Nanobody substitutions against an Alteromonadaceae coiled coil domain-containing protein

The target is a coiled coil domain-containing protein from Alteromonadaceae: MSKRDEYVAKLKQTVDELNEKISVLEVKANHAQTEAKAEIEKQISSLKEQAKPLTDKLDHWKEASEEKTDEYLKEAKKIRDAFVHSYNYFKSQLK

The starting nanobody, numbered sequentially rather than by an antibody scheme, is: DVQLVESGGGLVQPGGSLRLSCAASGFTFSTYAMGWFRQAPGKEREFIGAISRYTGETFYAVSVKGRFTISRDNSKNTLYLQMNSLRPEDTAVYYCAAGGFSRIYDGRAAYWGQGTLVTVSS

Predicted complex (target, then binder):
């Protein structure tokens, strides 16, 4: 498996993880009453903005240099970790 | 071939507990969200809850929240439903389902089991 193939696979898995977390919140928003729904949708929008650099990297994966794939994966991990931190904080407030 | 096989159903008294299992085969279990549904006689299929594939996050229908717990064991390709404080209205055929988290919530799961009967009666 080439370094490019590994890069795309790991990046896709990361994007899929974040999209699933967004899907959990979307379900909560659809089930929530009007006041809570608006707040959940606001947080969904914020999280989607945090994830955008990862989805952009995945959409443009052919432009990634094989020599830089490890650097790009480190950047992706930082974005993922920040997203997960924000997501977990927000989730703890919803109970 | 994808198969989802529920087990653990039976007769239980009100206030009792029961644990259902759903054995999965024919797909990579860890890459699917999983869910439980039930259908009482003469009623439409009702969503019970779902569990995400990555961190085990759950969402429950109001009718079962606090009484039912969904868990999964990816090493055994098995989904579980722990049912506590059972009531006669929980009597139904219980189905497991696999798919995307929101699609399961919407009743549009990719794969469905054949069901296991739970009867809650004195």
């Amino acid at each position: 498996m080439s370094k490019r193939d590994e890069y795309v696979a790991k990046l896709k898995q990361t994007v899929d993880e974040l999209n699933e977390k967004i899907s959990v919140l979307e379900v909560k928003a659809n089930h929530a009453q009007t006041e809570a729904k608006a707040e959940i949708e606001k947080q969904i929008s914020s999280l989607k903005e945090q994830a955008k650099p990862l989805t952009d990297k995945l959409d443009h994966w052919k432009e990634a240099s094989e020599e830089k794939t490890d650097e790009y994966l480190k950047e992706a991990k930082k974005i993922r970790d920040a997203f997960v931190h924000s997501y977990n904080y927000f989730k703890s407030q919803l109970k | 071939d994808v198969q989802l096989v529920e087990s653990g159903g039976g007769l239980v008294q009100p206030g009792g507990s029961l644990r259902l299992s759903c054995a999965a085969s024919g797909f990579t279990f860890s890459t699917y969200a999983m869910g439980w549904f039930r259908q009482a006689p003469g009623k439409e299929r009702e969503f019970i809850g779902a569990i995400s594939r990555y961190t085990g996050e759950t969402f429950y229908a109001v009718s079962v929240k606090g009484r039912f717990t969904i868990s999964r064991d990816n090493s055994k390709n098995t989904l579980y439903l722990q049912m506590n404080s059972l009531r006669p209205e929980d009597t139904a055929v219980y189905y497991c389902a696999a798919g995307g988290f929101s699609r399961i919530y919407d009743g549009r799961a990719a794969y469905w089991g054949q069901g296991t009967l739970v009867t809650v009666s004195s």

All structures and outcomes here come from computed predictions of the interface, and none is measured.

1. S102→Y, in the nanobody's CDR3, ranks higher than the starting design. The serine only grazes target S23 and V27, whereas the tyrosine lies against target E26 and V27 and hydrogen bonds to N30. The larger side chain probably bridges a gap to the helix, covering a hydrophobic valine while reaching a polar partner. This mutant becomes the current lead.

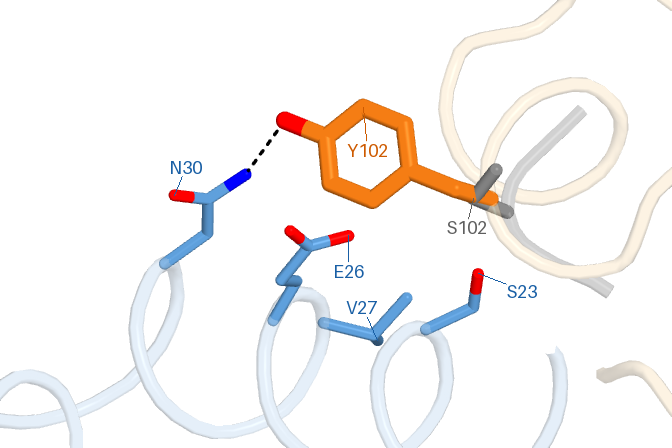
S102→Y beside target S23, E26, V27 and N30, with the old side chain gray, the new one orange and target residues blue. These views use one predicted model apiece and draw its polar contacts as dashes; the text counts only contacts that most of the models share.

2. Y105→T, also in CDR3, is computed to be strongly unfavorable. In the current lead, Y105 rests against target V27, N30 and H31 and hydrogen bonds to H31. The mutant has no reliably predicted binding mode, so its contacts are unknown. Threonine keeps a hydroxyl but is presumably too short to put it in the same place. Y105 stays.

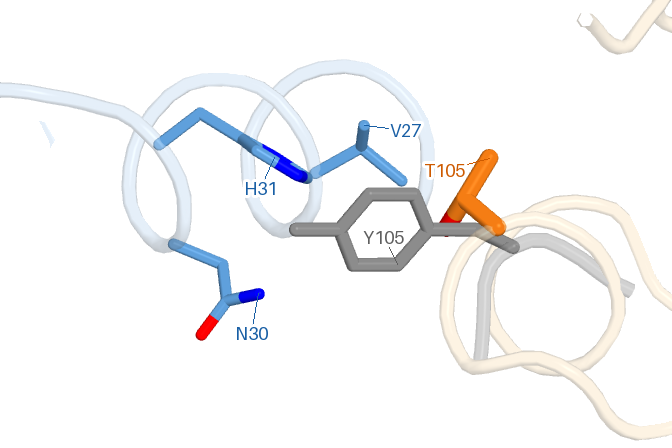
Y105→T with target V27, N30 and H31.

3. Y105→F ranks far lower than the current lead, and this mutant cannot be placed on the target with confidence either. Phenylalanine keeps the ring but lacks the hydroxyl, the likely source of the hydrogen bond to target H31. Together with the threonine result, this suggests that the position needs both the ring's reach and the polar group at its tip. The substitution is dropped.

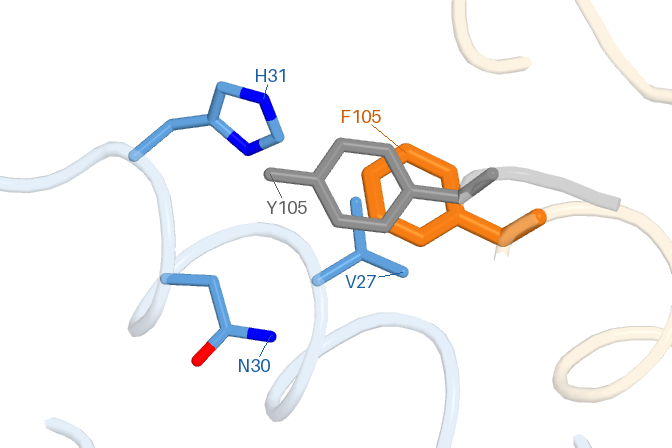
Y105→F with target V27, N30 and H31.

4. T55→S, in CDR2, is expected to help. T55 hydrogen bonds to target K21 in the starting design but only brushes it in the current lead, and serine restores that bond. Without threonine's methyl group, the hydroxyl may be freer to turn toward the lysine. The current lead now carries S102→Y and T55→S.

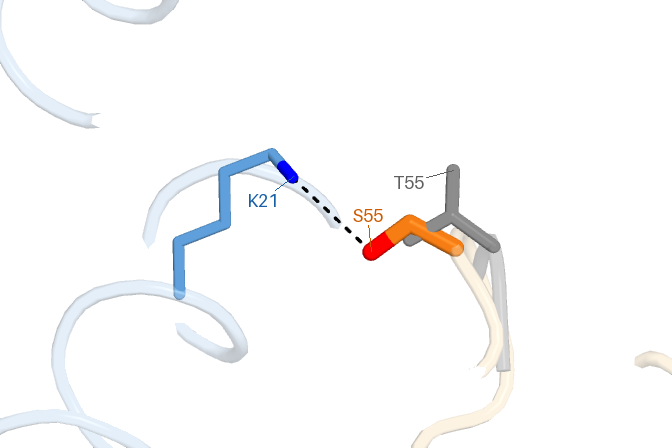
T55→S next to target K21.

5. E57→S, in CDR2, is expected to hurt badly. The glutamate forms a salt bridge with target K91, and it both leans on and hydrogen bonds to target Y87. No dependable arrangement of the complex emerges with serine. A short, neutral side chain would give up the charge pairing and probably fall short of Y87, so E57 is kept.

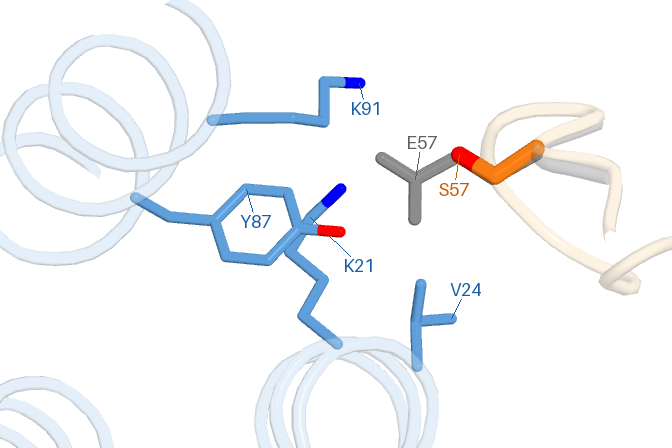
E57→S laid onto the earlier design's pose, with target K21, V24, Y87 and K91.

6. With R53→N in CDR2, the design ranks far lower, and the current lead stands. There, R53 makes a backbone hydrogen bond with target E20, while the mutant's placement is uncertain. A backbone bond alone does not explain why the side chain matters so much. Arginine does form a salt bridge with E20 in the starting design, so losing positive charge near this acidic stretch is a plausible cause.

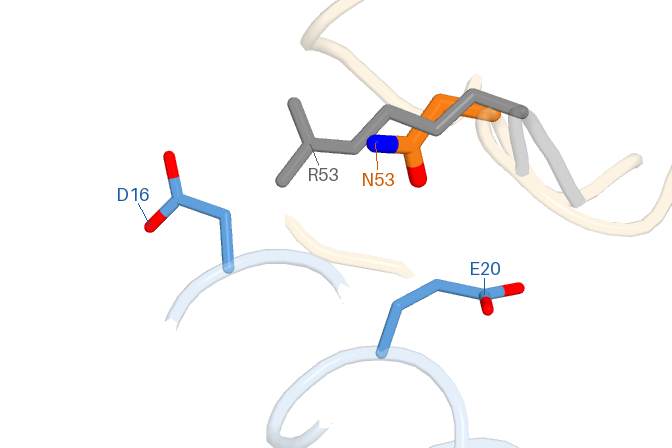
R53→N near target D16 and E20.

7. Y54→R, in CDR2, is computed to be unfavorable. The tyrosine lies along target Q13, D16, E17 and E20 and makes a backbone hydrogen bond with E20, whereas arginine keeps only a glancing contact with E20. Elsewhere, binder R53 gains contact with target D16 and binder E57 with target V24, but binder S55 loses its hydrogen bond to target K21. Although this surface is acidic, a positive charge apparently cannot replace a broad ring lying against the helix. Y54 is retained.

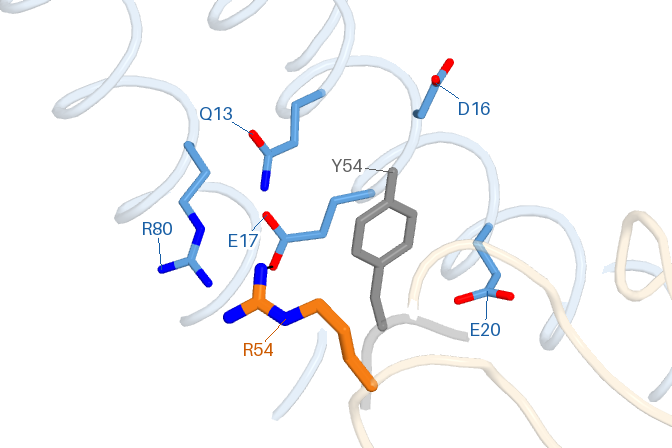
Y54→R with target Q13, D16, E17, E20 and R80.

8. Y102→F, in CDR3, ranks far below the current lead and is set aside. The tyrosine contacts target E26 and V27 and hydrogen bonds to N30, but the phenylalanine mutant yields no trustworthy model of the complex. Since only the hydroxyl is removed, the bond to N30 looks like an important part of what tyrosine contributes, beyond simply filling space.

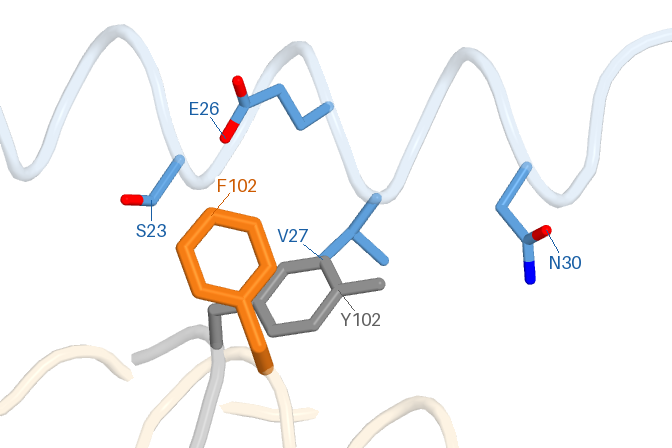
Y102→F beside target S23, E26, V27 and N30.

9. E57→Q, in CDR2, is computed to be highly unfavorable, and how the mutant would sit on the target is unresolved. Glutamine is about the size of glutamate and could in principle still hydrogen bond to target Y87, but it cannot form the salt bridge with target K91. That points to the negative charge as the feature that matters, which also fits the serine result. The current lead is unchanged.

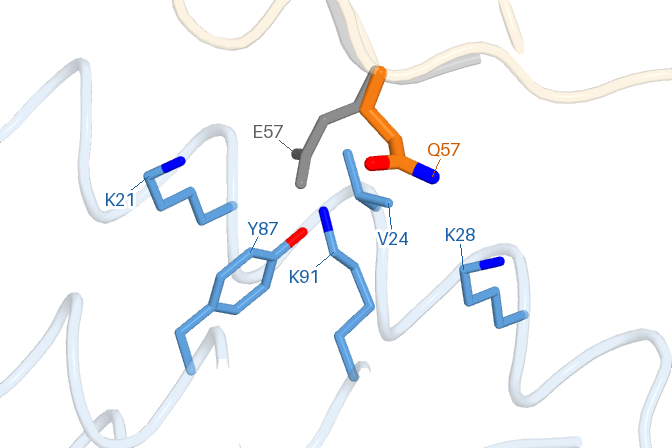
E57→Q superimposed on the earlier design's pose, with target K21, V24, K28, Y87 and K91.

10. S52→W, in CDR2, is expected to hurt a great deal. The small serine sits directly against target E20, and with tryptophan the prediction settles on no convincing complex. The likely problem is room, since an indole in such a close spot could push the loop away from the helix and disturb its neighbors' contacts. S52 stays.

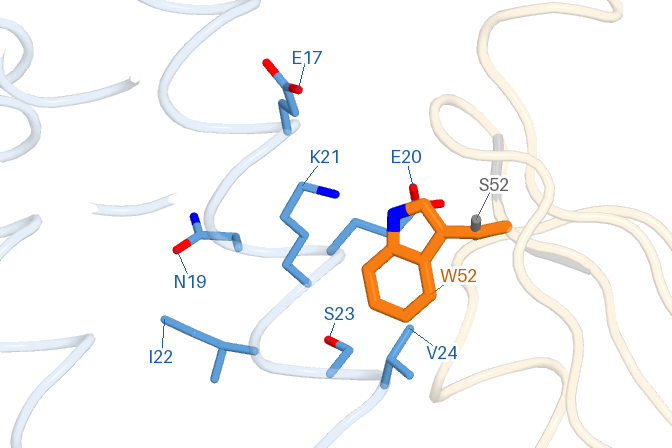
S52→W laid onto the earlier design's pose, with nearby target residues including E17, E20, K21 and V24.

11. Y102→D, in CDR3, ranks much lower than the current lead. The tyrosine's contacts with target E26 and V27 and its hydrogen bond to N30 disappear, leaving aspartate just skimming target S23. Binder F101 also loses its contact with S23. Aspartate is probably too short to reach N30, and its charge is a poor match for hydrophobic V27 and acidic E26. Tyrosine remains at this position.

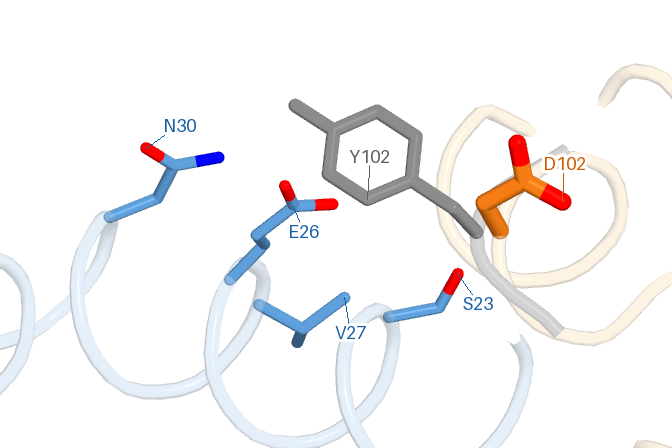
Y102→D beside target S23, E26, V27 and N30.

12. For E57→I in CDR2, the computed effect is strongly unfavorable. No reliable structure is available to show new contacts, but an isoleucine side chain can supply neither the hydrogen bond to target Y87 nor the salt bridge to target K91. Small, polar and hydrophobic neutral replacements all fare poorly, which supports a need for the carboxylate. The current lead keeps E57.

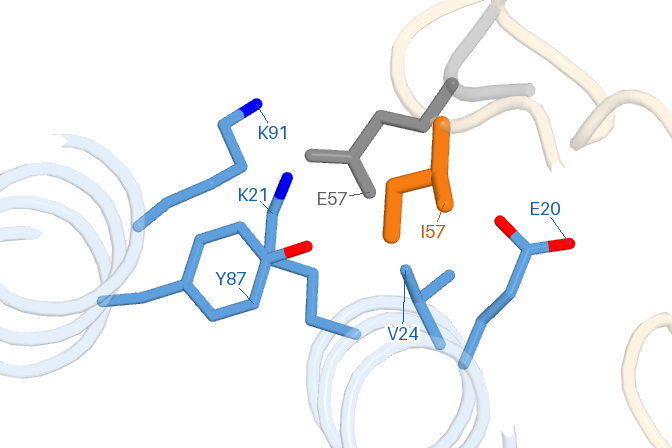
E57→I placed on the earlier design's pose, with target E20, K21, V24, Y87 and K91.

13. Y54→L, in CDR2, ranks lower and is not carried forward. Where tyrosine spans target Q13, D16, E17 and E20, leucine makes only marginal contact with E20. As with arginine, the hydrogen bond from binder S55 to target K21 is lost too. Hydrophobicity alone seems insufficient, and the flat ring may both cover the helix and hold the next residue in position.

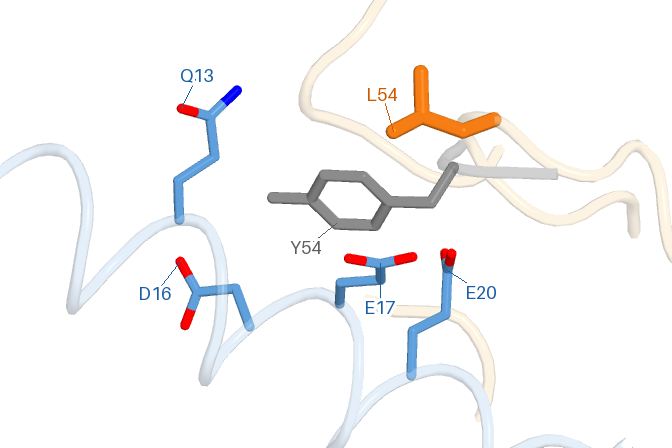
Y54→L with target Q13, D16, E17 and E20.

14. F101→H, in CDR3, is expected to hurt severely. In the current lead, the phenylalanine nestles against target S23, V24 and V27, while the histidine mutant has no well-defined position on the target. Histidine is aromatic too, but smaller and much more polar, which probably suits a valine patch poorly. F101 is kept.

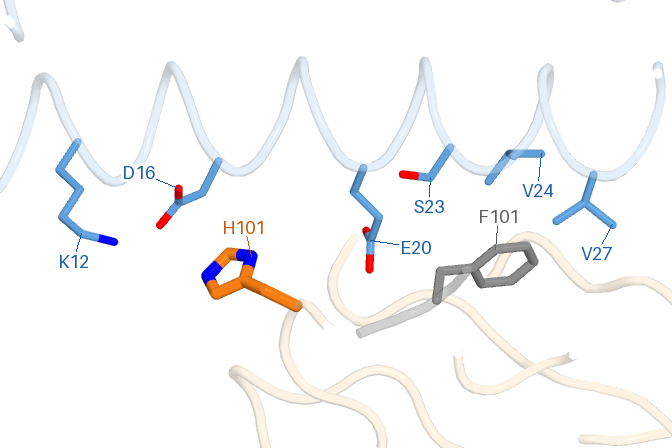
F101→H laid onto the earlier design's pose, with target residues including E20, S23, V24 and V27.

15. A33→V, in CDR1, ranks far lower than the current lead and is discarded. The alanine only just reaches target E20, and the valine mutant's complex is too uncertain to interpret. So faint a contact does not explain so large a drop. A branched side chain might crowd E20 or the nanobody's own neighboring loops, but that is conjecture.

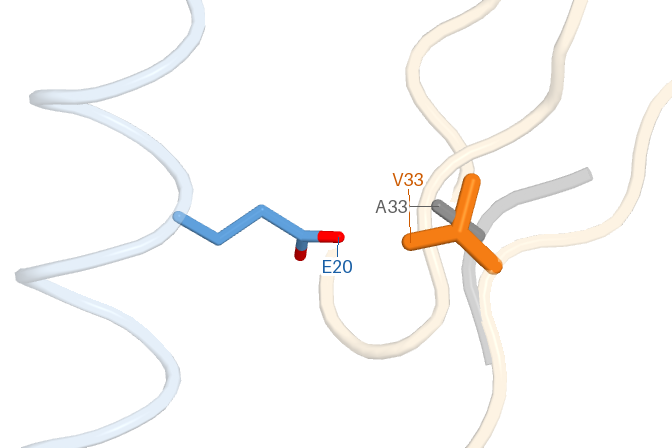
A33→V near target E20.

16. F59→M, in CDR2, is computed to be very unfavorable. Phenylalanine presses against target V27, K28 and H31, and methionine keeps V27 and K28 but loses H31. The hydrogen bonds from binder Y105 to target H31 and from binder S55 to target K21 also vanish. These wider losses suggest that the rigid ring helps seat both loops in a way a flexible chain does not. The current lead holds.

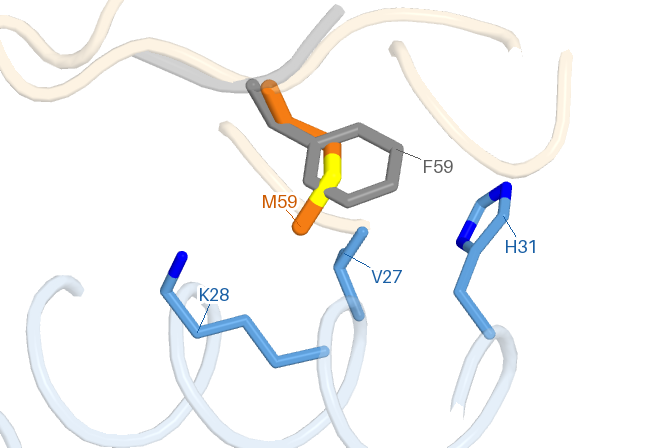
F59→M with target V27, K28 and H31.

17. G100→D, in CDR3, ranks higher than the current lead. Neither glycine nor aspartate makes a steady contact with the target, so the contacts do not explain the gain. Replacing a flexible glycine might steady the loop that presents binder F101 and Y102, though nothing here tests that idea. The substitution is carried forward.

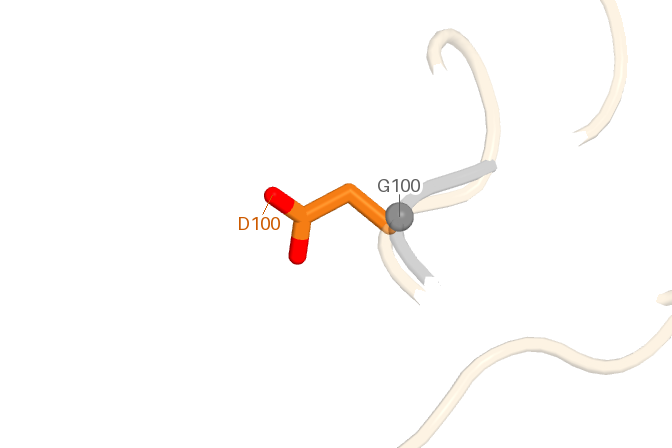
G100→D, with no target residue close enough to be drawn.

The best design overall combines T55→S, G100→D and S102→Y. It ranks far higher than the starting nanobody, and its interface is predicted with confidence.

Its sequence is: DVQLVESGGGLVQPGGSLRLSCAASGFTFSTYAMGWFRQAPGKEREFIGAISRYSGETFYAVSVKGRFTISRDNSKNTLYLQMNSLRPEDTAVYYCAAGDFYRIYDGRAAYWGQGTLVTVSS

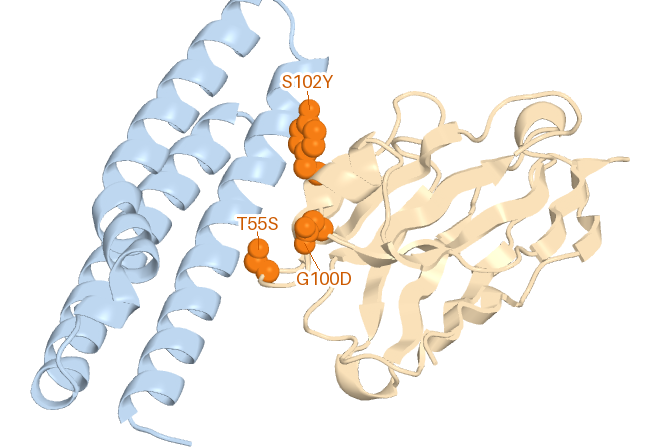
The whole final complex, with the target pale blue, the binder pale orange and the side chains introduced by T55→S, G100→D and S102→Y as orange spheres.

The predictions favor a binder that matches the target's charged residues with CDR2 and covers the patch around target V27 with aromatic rings. On the charged side, they favor arginine at binder position 53, which pairs with target E20, and glutamate at 57, which in the final model forms salt bridges with target K21 and K91 and hydrogen bonds to Y87. Tyrosine suits binder position 54, lying along target D16, E17 and E20, and serine suits 55, where it offers a small hydroxyl to target K21.

Around target V27, the preferred binder residues are phenylalanines at 59 and 101 for nonpolar packing, and tyrosines at 102 and 105, which add hydrogen bonds to target N30 and H31 respectively. Aspartate at binder position 100 is favored over glycine without any steady contact of its own.

The changes to avoid, as far as these predictions go, are neutralizing binder R53 or E57, adding bulk at binder A33 or S52, and trading the interface rings for shorter, more flexible or more polar side chains. Even a conservative swap can be costly, as removing just the hydroxyl from binder Y102 or Y105 is expected to hurt badly.